# Mutating a minibinder against a thioredoxin-like fold protein

The target is a thioredoxin-like fold domain-containing protein from Thermodesulfobacteriota, possibly just one domain of it.

Target sequence: MLIQVLGTGCSKCNELEKLVKDVVAAKGCDATVEKVTDLQQIAMLGVFVTPGLVIDGAVKAAGKMPTRQEIEGWIG

Starting minibinder, 91 residues: SRARQRLHRKFVFLMLARARQTYRAAGWDDLARQVARIEREGRSLNRMFRRLARIGREARRRAPKELSPEQAEEMRQFLEFMFALLGRLAQ

Co-folded model of the target and the binder:
């Protein structure tokens, strides 16, 4: 499972990265968490407002902070 | 190079599609139509960049006057992303 946290280093983007990593650790699932900061890469993923969350190529959130429960549901 | 121009065209196309949708949602059908004309008529990346940026500056002017504070902030964030991406592609 590839989880991509999209953002340019704003506080919400850093907060989302931490939250995702916390959920992955708590679930003990086999997932790679990657931070994507390059604007061209962010746009290629179909996201045009940050923060963004993409799981296995599917956009789950853009421009809004997802809740822990939402992230838990998307990760399985 | 041609590979870089092909990739930049892909990014501009994605921006045109998103901008068109965004301006329609704001009730700005005139701006959405101007974006659609860029796609049909533009051949040069530089011309497409300039026209898209010009339309975006008008949207930035309208947003605080015509949209709710929340909608205007969302529009501002989108436009900042768009201008930053266009600036990167112009290098």
């Amino acid at each position: 499972m590839l989880i991509q946290v999209l953002g340019t280093g704003c506080s919400k983007c850093n907060e989302l990265e931490k939250l995702v990593k916390d959920v992955v650790a708590a679930k003990g699932c086999d997932a790679t968490v990657e931070k994507v900061t390059d604007l061209q890469q962010i746009a290629m993923l179909g996201v045009f407002v940050t923060p963004g969350l993409v799981i296995d190529g599917a956009v789950k959130a853009a421009g809004k902070m997802p809740t822990r429960q939402e992230i838990e549901g998307w990760i399985g | 190079s041609r590979a870089r121009q092909r990739l930049h065209r892909k990014f501009v196309f994605l921006m045109l599609a998103r901008a068109r949708q965004t301006y329609r949602a704001a009730g700005w059908d005139d701006l959405a139509r101007q974006v659609a004309r860029i796609e049909r008529e533009g051949r040069s990346l530089n011309r497409m960049f300039r026209r898209l940026a010009r339309i975006g500056r008008e949207a930035r002017r309208r947003a605080p006057k015509e949209l709710s504070p929340e909608q205007a902030e969302e529009m501002r964030q989108f436009l900042e992303f768009m201008f930053a991406l266009l600036g990167r592609l112009a290098q």

The site combines a helical stretch of the target (L39, Q40, I42, A43, M44), a loop (G46, V47, F48, V49, T50) and the strand residue A62. Every structure and binding outcome here is computed, not measured. The starting design has no reliably predicted binding pose. Each round mutates the parent, meaning the best design so far, and is compared with it.

## Round 1: H8N/E74Y

In your opinion, does H8N/E74Y push affinity up or down?

Result: Up, by a large predicted margin.

The binder now settles into a defined pose. Y74, on its helix 4, rests against target V49, while N8, on helix 1, makes no lasting contact. An aromatic ring plausibly suits valine better than a charged glutamate does, though neither mutation is tested alone. This variant becomes the parent.

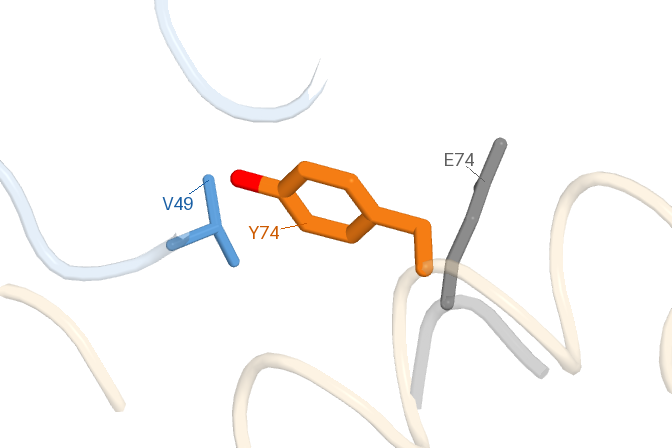
E74Y beside target V49, with the old side chain gray, the new one orange and target residues blue. In every panel, a dashed line is a polar contact in that particular model; the text counts only contacts that most of the models share.

## Round 2: L14E

Is L14E expected to enhance or reduce affinity?

Result: Expected to reduce it sharply.

On helix 1, L14 grazes target A43, M44 and F48. E14 lies against target F48, and contacts shift elsewhere: binder K10 leaves target M44, for example, while binder E73 gains a salt bridge to target K12. The likely cost is placing a charge against a hydrophobic patch. L14 stays.

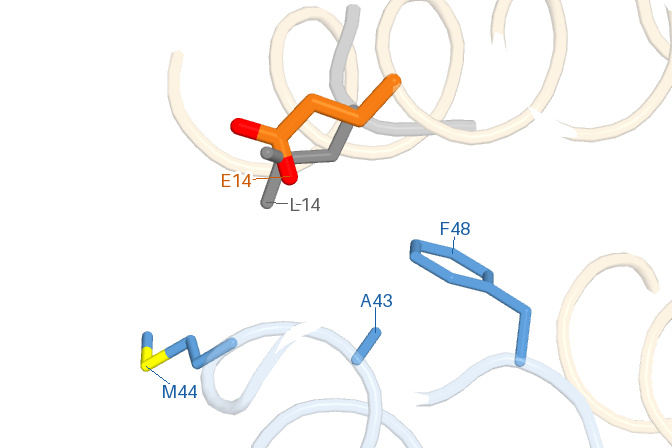
L14E with target A43, M44 and F48.

## Round 3: A84W/R88H

How would you rate A84W/R88H for binding?

Result: Very harmful, according to the prediction.

In the parent's helix 4, A84 brushes target L39 and R88 forms a salt bridge with target D38. The variant has no dependable pose. Tryptophan may be too bulky for alanine's space, but that cannot be separated from removing the arginine. Neither mutation is kept.

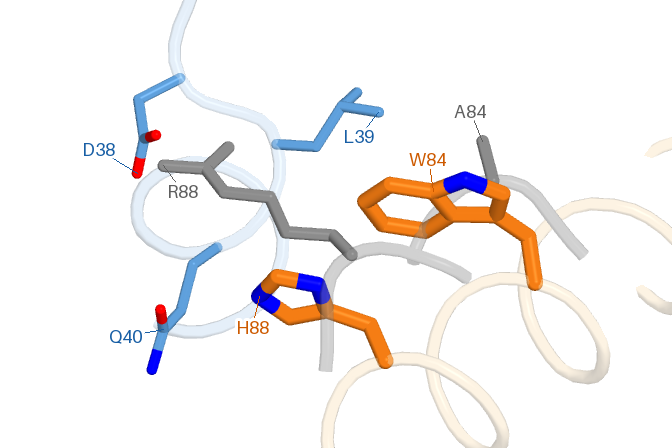
A84W and R88H near target D38, L39 and Q40.

## Round 4: F11G/Q77F

I need a binder at least as good as the parent. Does F11G/Q77F clear that bar?

Result: No, it is predicted to fall far short.

The parent's F11 (helix 1) covers target Q40, A43 and M44, and its Q77 (helix 4) meets target V49. The variant no longer docks convincingly. Glycine removes packing and can loosen a helix, while phenylalanine may crowd the target loop. The parent stands.

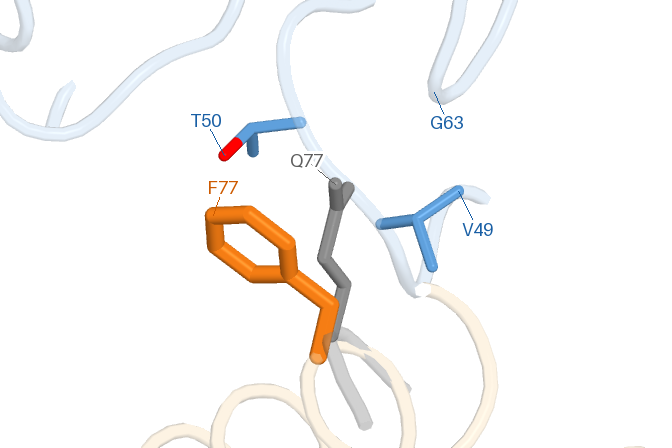
Q77F laid onto the parent's pose, with target V49, T50 and G63.

## Round 5: F11L/Q77G

Is binding preserved in the F11L/Q77G variant?

Result: Preserved and improved, in the model.

L11 keeps phenylalanine's contacts with target Q40, A43 and M44. G77 only skims target F48 and V49, but other binder residues engage: L7 with target M44, F78 with target V49, and F81 with target T50. Smaller side chains may let both helices sit closer. Both mutations carry forward.

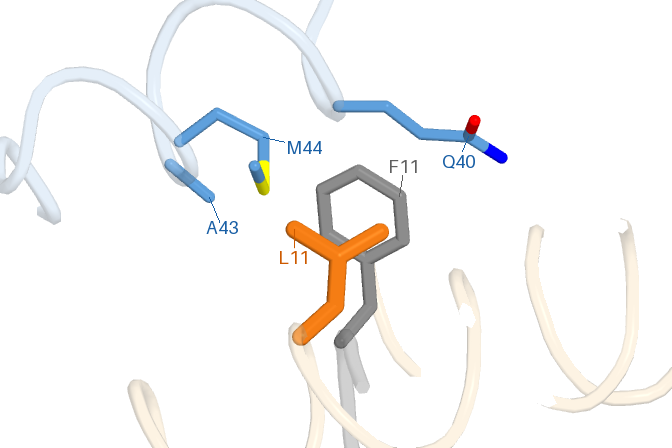
F11L with target Q40, A43 and M44.

## Round 6: G77L

Which way do you think G77L moves affinity?

Result: Steeply down, by prediction.

L77 presses on target V49, which glycine hardly reaches, yet binder L7 loses target M44 and binder L11 loses target A43. This single mutation suggests that bulk at position 77 levers helix 1 out of place, so a local contact can cost more than it brings. G77 stays.

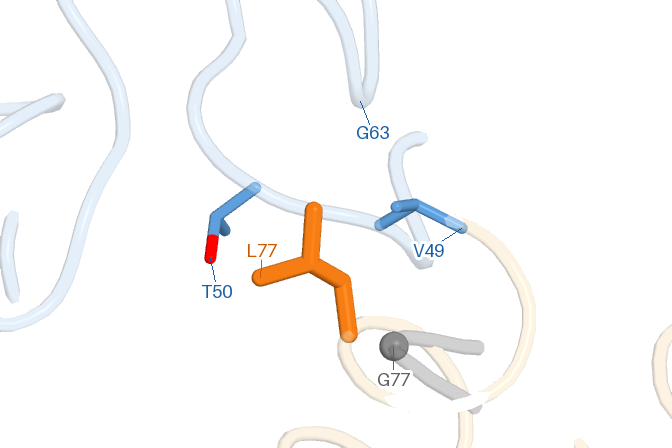
G77L beside target V49, T50 and G63.

## Round 7: R18I/F78I

Should we expect R18I/F78I to enhance or reduce affinity?

Result: Expected to reduce it.

Binder position 18, on helix 1, touches target F48 as either arginine or isoleucine. On helix 4, F78 reaches target F48 and V49, whereas I78 keeps only the valine. Losing the contact between aromatic rings is a plausible cause, though R18I may contribute. Both are dropped.

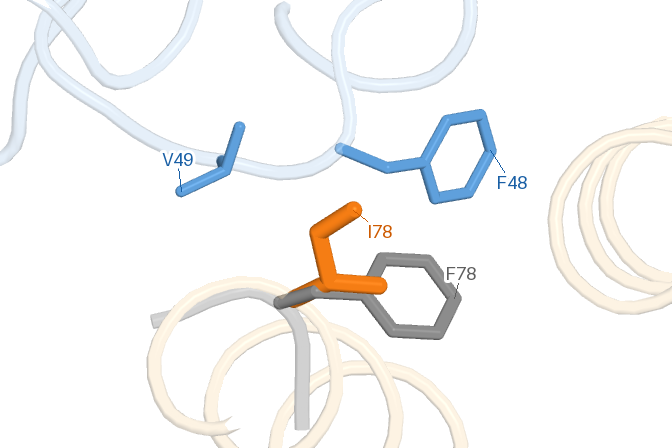
F78I with target F48 and V49.

## Round 8: R18M/L85Y

How does R18M/L85Y rate as a change to binding?

Result: Most likely very harmful, the model says.

In the parent, R18 lies against target F48, and L85 on helix 4 against target L39 and Q40. The variant yields no trustworthy pose, so its contacts cannot explain the loss. Tyrosine may simply overfill leucine's place. The parent is unchanged.

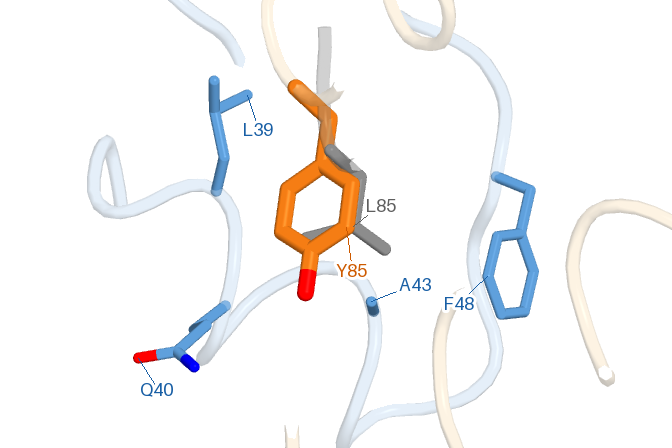
L85Y near target L39, Q40, A43 and F48.

## Round 9: Y74D/G77E

Does Y74D/G77E at least match the parent?

Result: No, its predicted binding is far weaker.

Y74 leans on target V49, but D74 finds no steady partner. E77 only grazes target V49 and G63, and binder F78 loses that valine too. Two carboxylates probably suit this nonpolar surface poorly, since they shed water without gaining a charged partner. Neither is retained.

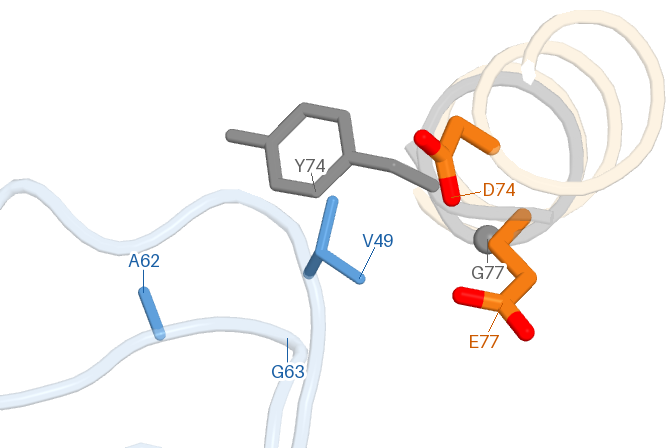
Y74D and G77E with target V49, A62 and G63.

## Round 10: R88Q

Does the R88Q variant preserve binding?

Result: Yes, and it is predicted to improve it.

R88's salt bridge to target D38 disappears. Instead, Q88 nestles against target L39 and hydrogen-bonds to target Q40. Binder R4 also gains a hydrogen bond to target Q40, and binder R18 one to the backbone of target G46. Together these appear to outweigh the ion pair. R88Q joins the parent.

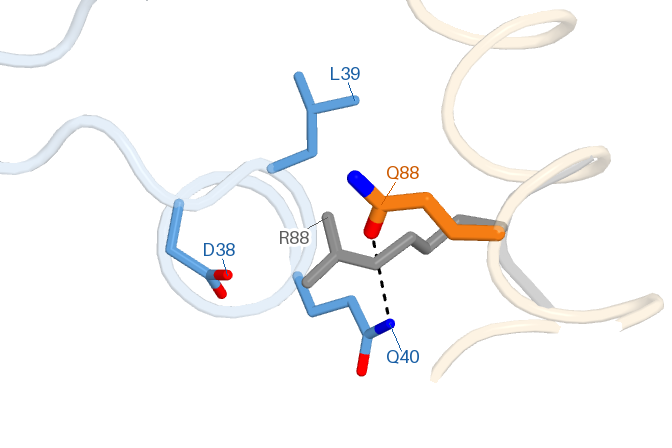
R88Q with target D38, L39 and Q40.

## Round 11: Y74F/G77Y

Would you say Y74F/G77Y pushes affinity up or down?

Result: Down, as modelled.

Binder position 74 trades its packing on target V49 for a glancing touch of target A62. Y77, despite its size, just brushes target V49, much as glycine does. The new ring may displace its neighbor, or the hydroxyl of Y74 may matter. The parent remains.

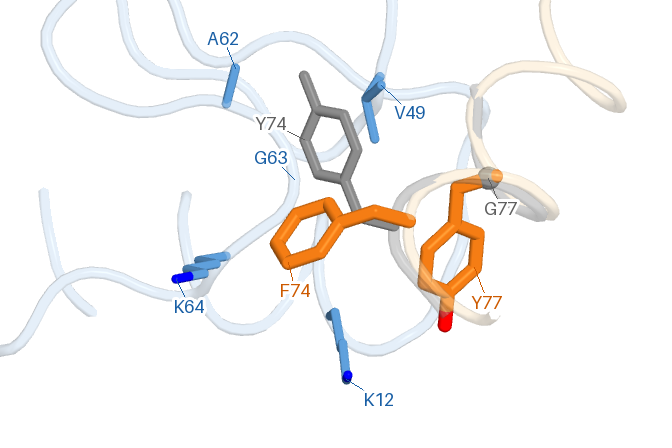
Y74F and G77Y among target K12, V49, A62, G63 and K64.

## Round 12: M15V/F49I

Is M15V/F49I likely to be affinity-enhancing or affinity-reducing?

Result: Expected to be enhancing.

On helix 1, M15 sits against target F48, which V15 scarcely reaches. The binder's own position 49, on helix 3, has no stable target contact before or after, and binder F78 loses target V49. The contacts do not explain this gain. Both mutations carry forward.

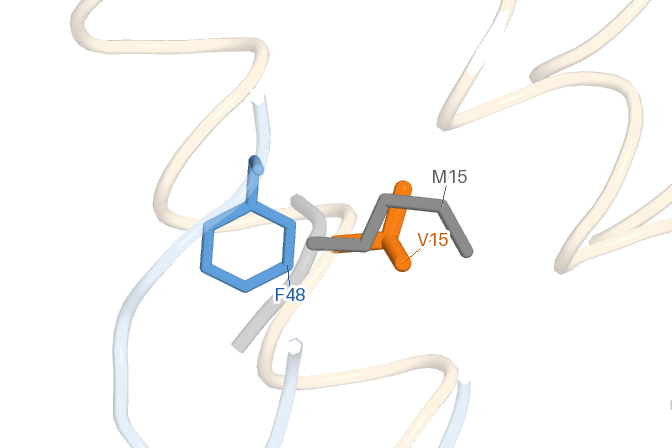
M15V beside target F48.

## Round 13: V15L/Q88E

What rating would you give V15L/Q88E for binding?

Result: Most likely neutral, going by the prediction.

L15 packs more fully against target F48, and binder F78 regains target V49. E88 keeps glutamine's contacts with target L39 and Q40 but puts a negative charge near target D38, while binder R18 loses its bond to target G46. Better packing and poorer polar interactions may cancel. The parent is kept.

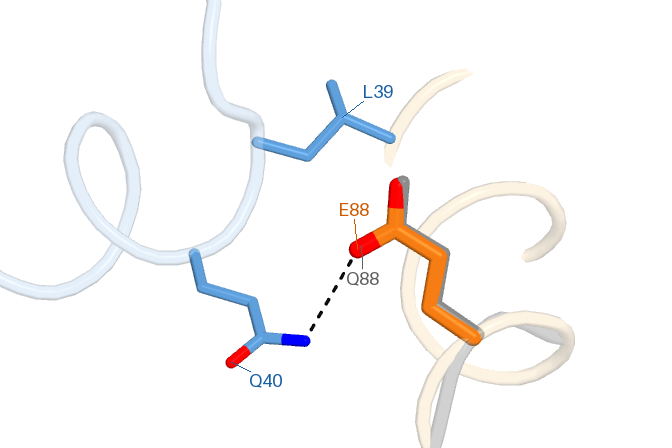
Q88E with target L39 and Q40.

## Round 14: K10H/F81Y

With the parent as the bar, does K10H/F81Y clear it?

Result: No, it is predicted to fall short.

On helix 1, H10 keeps lysine's contact with target M44. On helix 4, F81 nests among target L39, I42, A43, F48 and T50. Y81 gives up the threonine but hydrogen-bonds to the backbones of target L39 and A43. Those bonds may not repay burying a hydroxyl, though K10H could share the blame. Neither is adopted.

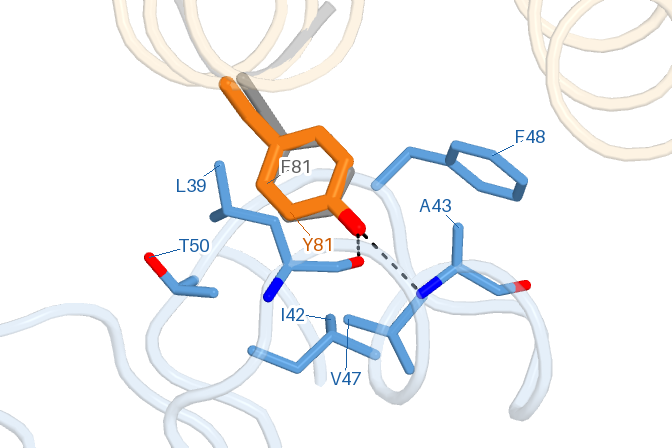
F81Y among target L39, I42, A43, V47, F48 and T50.

## Round 15: L85F/Q88L

Is binding preserved with L85F/Q88L?

Result: No, predicted binding is greatly reduced.

F85 keeps target L39 and Q40 and adds target A43, which binder F81 loses. L88 drops glutamine's packing and hydrogen bond, and binder K10 leaves target M44. Crowding at position 85 and the missing amide at 88 are both plausible causes. The parent holds.

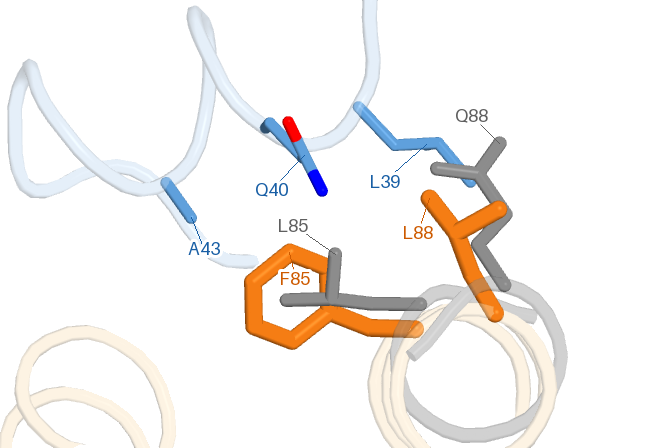
L85F and Q88L with target L39, Q40 and A43.

## Round 16: F78M/L89S

What is your view: does F78M/L89S send affinity up or down?

Result: Far down, in the computation.

M78 touches target V49 instead of target F48. On the same helix, S89 loses leucine's light touch on target Q40. Binder R4 and Q88 both lose their hydrogen bonds to target Q40, and Q88 also leaves target L39. One or both mutations seem to unseat this end of the interface. Both are discarded.

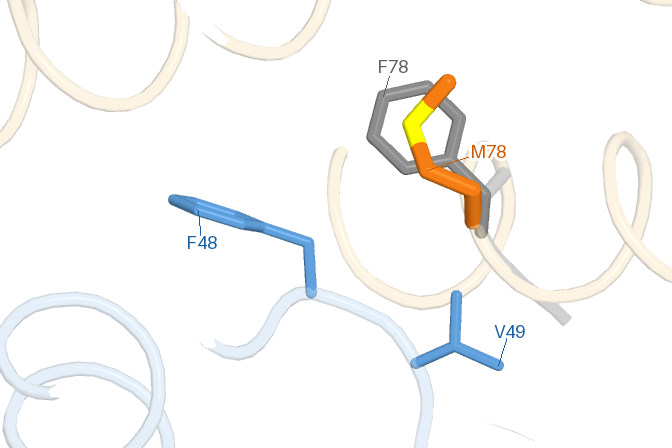
F78M with target F48 and V49.

## Round 17: K10G/F81Y

Do you expect K10G/F81Y to enhance or reduce affinity?

Result: Expected to reduce it greatly.

Y81 makes the same contacts as in round 14, but G10 loses lysine's hold on target M44. The two variants differ only at binder position 10, so the larger drop points to glycine, perhaps through lost packing or a less stable helix. The parent stays.

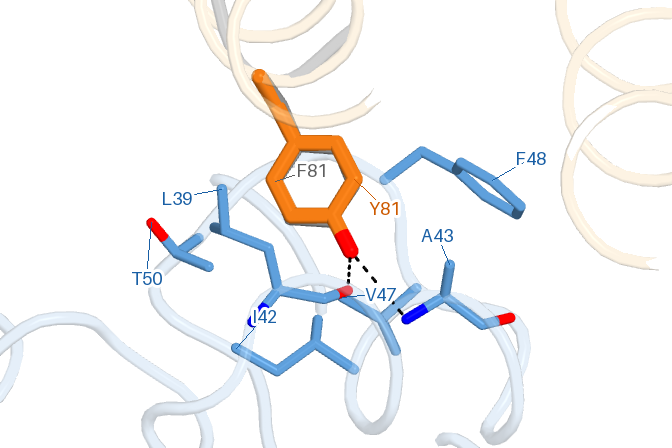
F81Y with target L39, I42, A43, V47, F48 and T50.

## The resulting design

The best design is the round 12 variant, predicted to bind far better than the start. It carries H8N/F11L/M15V/F49I/E74Y/Q77G/R88Q.

Final sequence: SRARQRLNRKLVFLVLARARQTYRAAGWDDLARQVARIEREGRSLNRMIRRLARIGREARRRAPKELSPEQAEYMRGFLEFMFALLGQLAQ

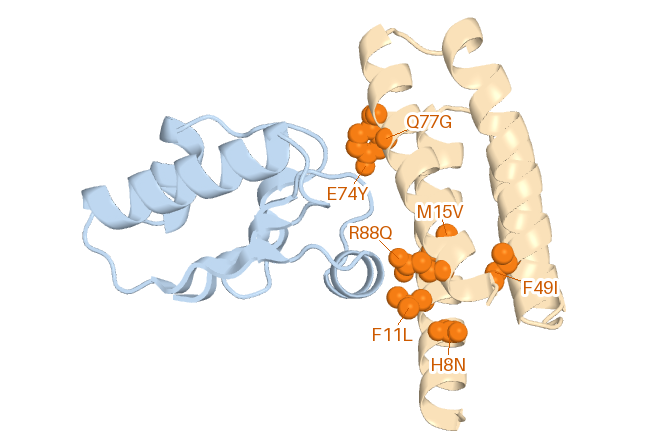
The final complex, with the target pale blue, the binder pale orange and side chains that differ from the start as orange spheres.

## What this target wants

The predictions favor a largely hydrophobic face built from binder helices 1 and 4. On helix 4, they favor aromatic rings: F81 among target L39, I42, A43, F48 and T50, F78 against target F48, and Y74 against target V49. Glycine at 77 appears to leave room for close packing, and leucine at 85 fits target L39 and Q40.

On helix 1, L7, K10, L11 and L14 supply aliphatic surface around target M44. Polar contacts complete the interface: binder R4 and Q88 hydrogen-bond to target Q40, and binder R18 to the backbone of target G46. At position 88, neutral glutamine is favored over arginine.

The clearest things to avoid, each tested alone, are glutamate at binder position 14 and leucine at 77. Paired mutations also argue, less directly, against glycine at 10 or 11, acids at 74 and 77, losing the ring at 78, a hydroxyl at 81, and large aromatics at 84 or 85.